# Side-chain swaps in a minibinder against ZapB

Target, cell division protein ZapB from Candidatus Marinimicrobia: MEAHNFNILESKIKQAIDEINKLKRENVELRSRINETSTSENSVTIDFDSKNKSELLQKVDEMLQVLDKI

Starting design, an 87-residue minibinder: SNLMRAARRIAAKITGTAYLSVLKNKIDRYIRIIDEPPTSDSERLKKEAGSDIVDASTNLITAARAFDVDELANIATGVRNIGRAIL

The predicted pose of the binder on its target:
């Protein structure tokens, strides 16, 4: 039944869009928590992990933007 | 045909989003480990998270290339490089 198959595909597309939007909101929340990081004795190790966190969250945002525009 | 191109884009969006969701879960675990006070297990757990990031990003790269979404594959390769650096 053609209408039934189209409704299933439409539902899958809506689910994907909803997931993208959910991931965007989560990523924005995590990025907003980066603003203040104070470290004293393990600054080299914390700089490595803090840089990784910032880069990973930026790249997730970039991938979400790519998925949005396709 | 225009219909076939649209179908391919839809499939890429659905599949790419599913793989990205899995990768995001692995990234979130790494972030939780580094955001919480360190324990005696923290370094081991970070390396496990790094390994999972490498695996999930590799799957995303493969899917992105299968759908000819080079920009997605390139960014995911950058994520994999970070995962490898965590190891």
């Amino acid at each position: 039944m053609e209408a039934h198959n189209f409704n299933i595909l439409e539902s899958k597309i809506k689910q994907a869009i909803d997931e993208i939007n959910k991931l965007k909101r989560e990523n924005v929340e995590l990025r907003s928590r980066i603003n203040e990081t104070s470290t004293s004795e393990n600054s080299v190790t914390i700089d490595f992990d803090s840089k990784n966190k910032s880069e990973l969250l930026q790249k997730v945002d970039e991938m979400l933007q790519v998925l949005d525009k396709i | 045909s225009n219909l076939m191109r649209a179908a391919r884009r839809i499939a890429a969006k659905i599949t790419g989003t599913a793989y990205l969701s899995v990768l995001k879960n692995k990234i979130d675990r790494y972030i939780r480990i580094i955001d919480e006070p360190p324990t005696s297990d923290s370094e081991r757990l970070k390396k496990e998270a790094g390994s999972d990031i490498v695996d999930a990003s590799t799957n995303l790269i493969t899917a992105a290339r299968a759908f000819d979404v080079d920009e997605l594959a390139n960014i995911a390769t950058g994520v994999r490089n970070i995962g490898r650096a965590i190891l």

The site is almost entirely helical, with nonpolar target residues such as I13, I20, L56, M63 and L67 lying among charged ones. The binder's first helix supplies most of the contacts, and its third helix meets the target between F48 and K69. All structures and outcomes here are computed, and none of the predicted effects on binding has been checked by experiment.

## Trial 1: A85W + I86Q

A85W + I86Q, at the end of the third helix, is predicted to be neutral, so the starting design stays. Binder A85 rests against target F48, which the much larger tryptophan only grazes. Binder position 86 is marginal as either residue. Polar links from binder Y30 to target D49 and binder E71 to target K69 disappear without evident net cost.

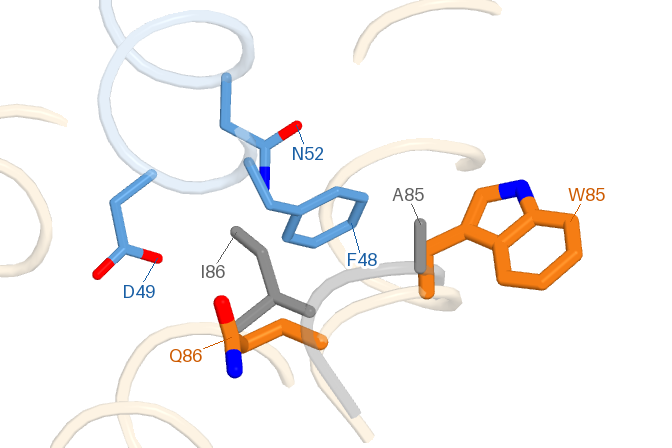
A85W + I86Q near target F48, D49 and N52, with old side chains gray, new ones orange and target residues blue. In every panel, a dashed line is a polar contact in that particular model; some don't hold up in repeat predictions, and the text doesn't count them.

## Trial 2: K24R

K24R, in the first helix, is about level by the score and is not kept. Arginine preserves lysine's salt bridge to target E26 and its packing against target L23 and V60. It adds a hydrogen bond to the backbone of target L23, but the two cations appear largely interchangeable.

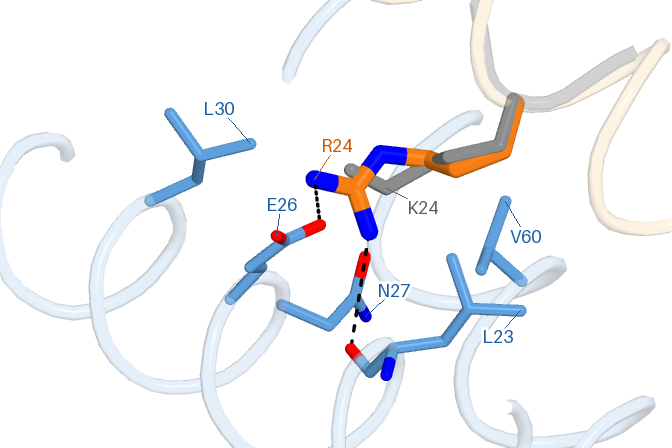
K24R with target L23, E26 and V60.

## Trial 3: L20Q + A76I

L20Q + A76I is predicted to be strongly deleterious and is dropped. In the first helix, L20 sits against target M63, L64 and L67, and glutamine loses L64. In the third, I76 meets target M63 more fully than alanine does. Binder K13 also loses backbone hydrogen bonds to target L67 and D68. A polar amide in a nonpolar patch is a plausible cause, though neither swap is tested alone.

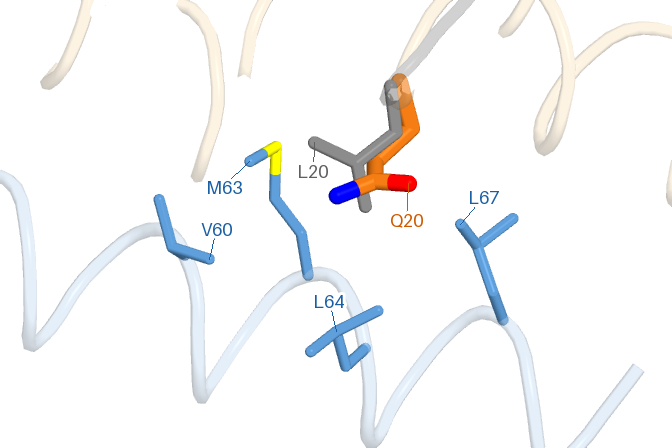
L20Q with target V60, M63, L64 and L67.

## Trial 4: I10L + I75P

I10L + I75P is superior by the score and becomes the best design so far. In the first helix, leucine retains the contact with target I13. In the third, proline keeps target E62 and M63 but gives up K59, while binder L72 gains target L67 and binder V79 gains target L56. Proline usually disturbs helices, so a local adjustment may seat these neighbors better, but the credit cannot be divided between the swaps.

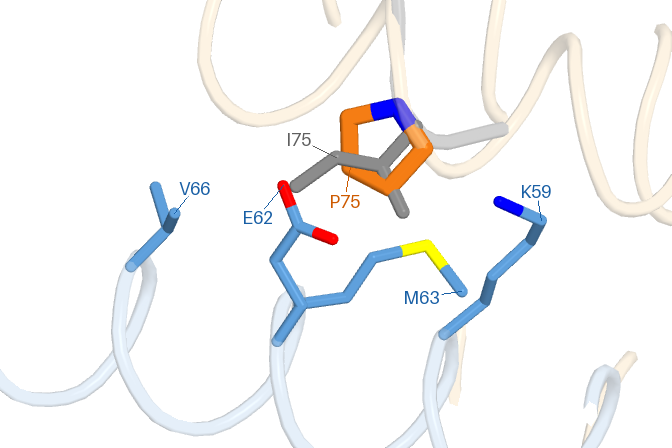
I75P with target K59, E62, M63 and V66.

## Trial 5: G16E

G16E leaves the design about as likely to bind, by the model, and is not adopted. This first-helix glycine scarcely reaches target L67, and glutamate only skims target L67 and I70. The added charge finds no salt-bridge partner on the target.

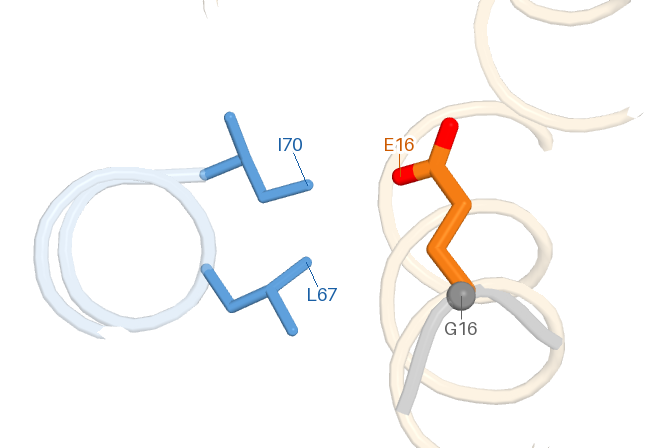
G16E with target L67 and I70.

## Trial 6: A85W

A85W, now alone, is predicted to be neutral, and alanine stays. Tryptophan trades alanine's packing against target F48 for glancing contact with F48, N52 and E55. Extra bulk at this end of the third helix seems to find no pocket to fill.

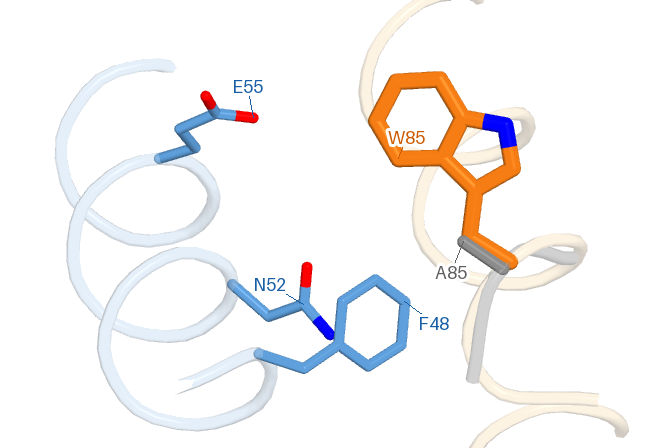
A85W with target F48, N52 and E55.

## Trial 7: K13E + V69I

K13E + V69I is inferior by the score and is discarded. From the first helix, K13 hydrogen-bonds to the backbone of target L67, D68 and I70, where a target helix ends. Glutamate cannot donate to backbone carbonyls and keeps only the packing against target I20. Binder loop position 69 remains peripheral, so the charge reversal is the likelier cause, although it is not isolated.

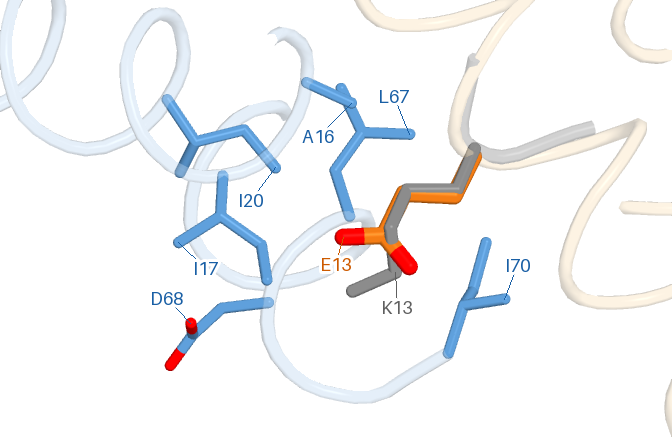
K13E with target I20, L67, D68 and I70.

## Trial 8: I31Y

I31Y, in the first helix, makes little difference by the score and is not retained. Tyrosine stays against target K53 and exchanges target L57 for L30 and L56. The position apparently accommodates a ring, with one set of nonpolar contacts standing in for another.

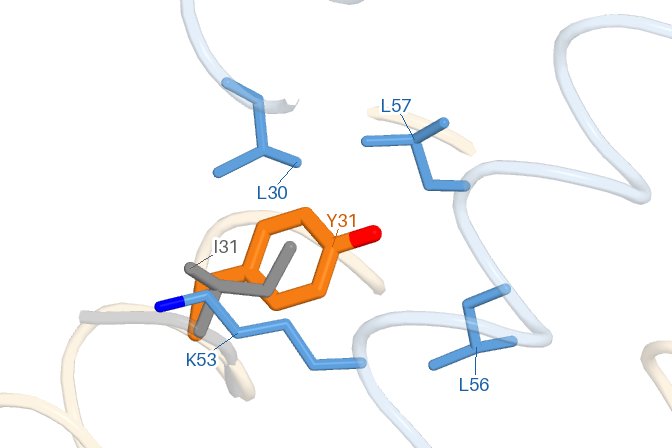
I31Y with target L30, K53, L56 and L57.

## Trial 9: I14Y + E71Q

I14Y + E71Q is less likely to bind, by the model, and is set aside. In the first helix, tyrosine gains a hydrogen bond to target K12 but loses isoleucine's contact with target I13. In the third, glutamine still touches target V66 but lacks the charge for a salt bridge to target K69. Either loss could account for the decline.

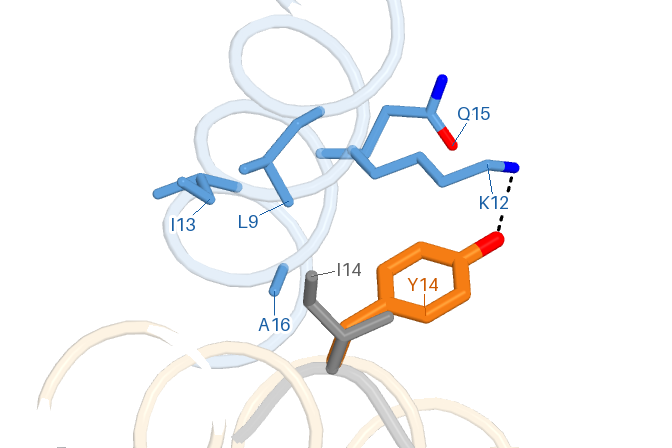
I14Y with target K12 and I13.

## Trial 10: I34T

I34T is predicted to be beneficial and joins I10L + I75P in the best design so far. Late in the first helix, threonine keeps isoleucine's contacts with target D49 and K53 and adds a hydrogen bond to K53. Binder Y30 also settles against that lysine. A small hydroxyl-bearing side chain probably suits these charged neighbors better than a pure hydrocarbon.

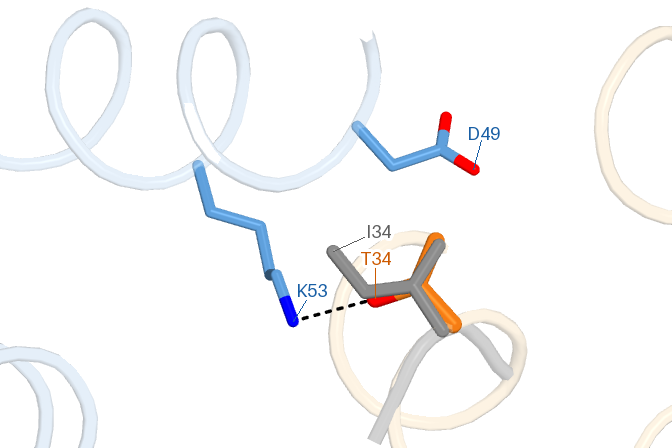
I34T with target D49 and K53.

## Trial 11: G16M

By the score, G16M roughly ties with the best design so far, so glycine remains. Methionine makes real contact with target L67, which glycine hardly does. However, binder L72 loses that same leucine, and binder K13 loses its bond to the backbone of target D68. The gain and losses may cancel.

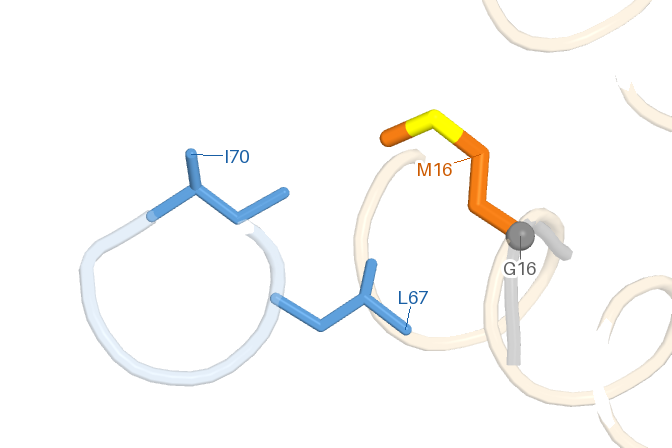
G16M with target L67 and I70.

## Trial 12: L10M + I14Q

The first-helix pair L10M + I14Q is predicted to be deleterious and is not kept. Methionine maintains leucine's contact with target I13, whereas glutamine holds target K12 and loses I13. The parallel with I14Y suggests that binder position 14 prefers an aliphatic residue, though both trials include a second swap.

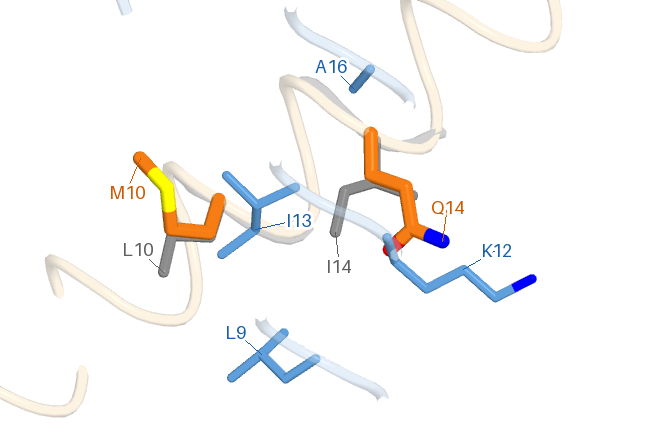
L10M + I14Q with target L9, K12, I13 and A16.

## Trial 13: L20M + Y30R

L20M + Y30R is far inferior by the score and is rejected. Both swaps alter well-connected first-helix residues: L20 lies against target M63, L64 and L67, while Y30 hydrogen-bonds to target D49 and N52 and leans on N52, K53 and L56. The variant cannot be placed reliably on the target, so new contacts cannot explain the result or single out either swap.

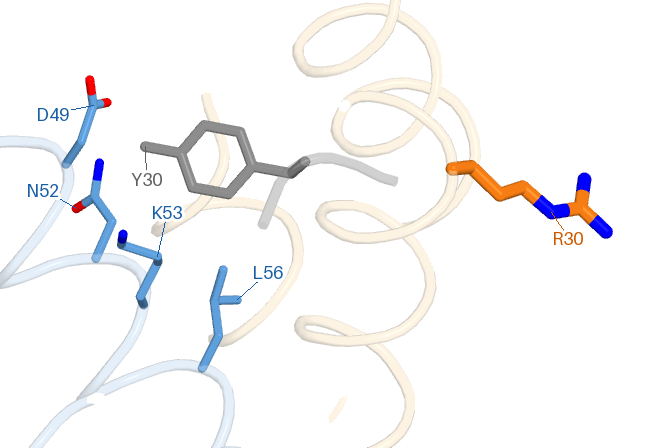
Y30R, laid onto the earlier design's pose, with target D49, N52, K53 and L56.

## Trial 14: K24Q + D35T

K24Q + D35T is more likely to bind, by the model, and both first-helix swaps are carried forward. Glutamine gives up the salt bridge to target E26 but keeps target L23 and V60, reaches L30, and hydrogen-bonds to N27 and the L23 backbone. Threonine replaces salt bridges to target R33 and K53 with a hydrogen bond to K53 and packing against target T37.

Nearby, binder L20 gains target V60, binder S21 gains target L23, and binder D28 meets target L30 and no longer sits beside the like charge of target E26. A closer overall fit plausibly outweighs the lost ion pairs, though each swap's share is unknown.

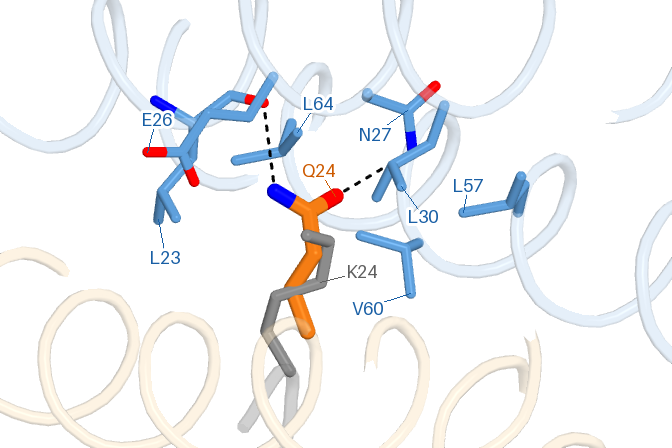
K24Q with target L23, E26, N27, L30 and V60.

## Trial 15: Y30T + L72Q

Y30T + L72Q is predicted to be strongly deleterious and is dropped. The first swap removes the ring that spans target D49, N52, K53 and L56. The second puts an amide where a third-helix leucine meets target M63 and L67. Lost nonpolar packing is a reasonable inference, but the modeled complex is too uncertain to show it.

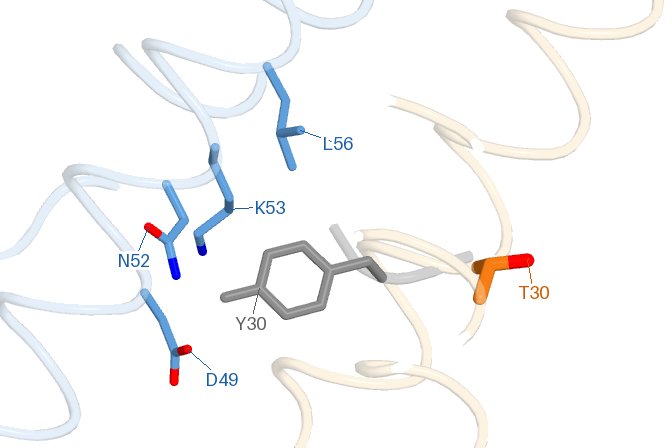
Y30T, superimposed on the earlier design's pose, with target D49, N52, K53 and L56.

## Trial 16: L20Y + Q24V

L20Y + Q24V is much less likely to bind, by the model, and is not adopted. Tyrosine keeps leucine's partners, adds target L23, and hydrogen-bonds to target N27 and the V60 backbone. Valine retains only target V60, losing glutamine's hydrogen bonds, and binder S21 loses its bond to target E19. The ring may crowd the interface, or the loss of glutamine may dominate. Added contacts at one position do not ensure a better design.

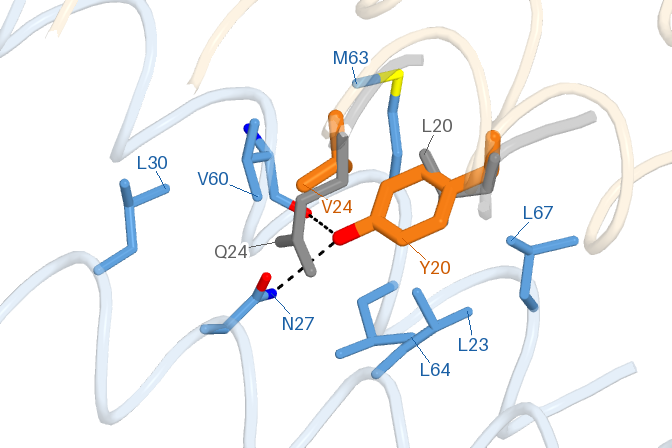
L20Y + Q24V with target L23, N27, V60, M63, L64 and L67.

## The final design

The overall best carries I10L + K24Q + I34T + D35T + I75P. It is far superior to the start by the score, and its interface is predicted with confidence.

Final sequence: SNLMRAARRLAAKITGTAYLSVLQNKIDRYIRITTEPPTSDSERLKKEAGSDIVDASTNLITAARAFDVDELANPATGVRNIGRAIL

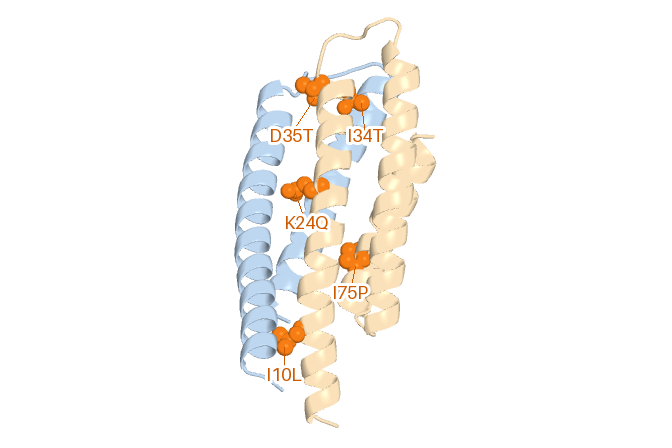
The final complex, with the target pale blue, the binder pale orange and side chains that differ from the start as orange spheres.

## What the predictions favor

Binder L20 and Y30 appear to anchor the interface. The predictions favor leucine against target V60, M63, L64 and L67, and tyrosine where it can both pack against target L56 and hydrogen-bond to target D49 and N52. Every variant replacing either fares far worse, although always with a second swap. Paired trials also support keeping binder K13 as a donor to the target's terminal backbone, I14 aliphatic, E71 acidic opposite target K69, and L72 nonpolar. Binder L10 and P75 are favored together.

Along the more polar stretch, the predictions favor neutral hydrogen-bonding residues: binder T34 beside target K53 and, as a pair, binder Q24 and T35 facing target N27 and K53. Larger side chains at binder positions 16, 31 and 85 bring no predicted gain. The changes to avoid, on this evidence, are replacing the anchors, reversing the charge at binder position 13, and putting polar groups where the binder covers the target's nonpolar patches.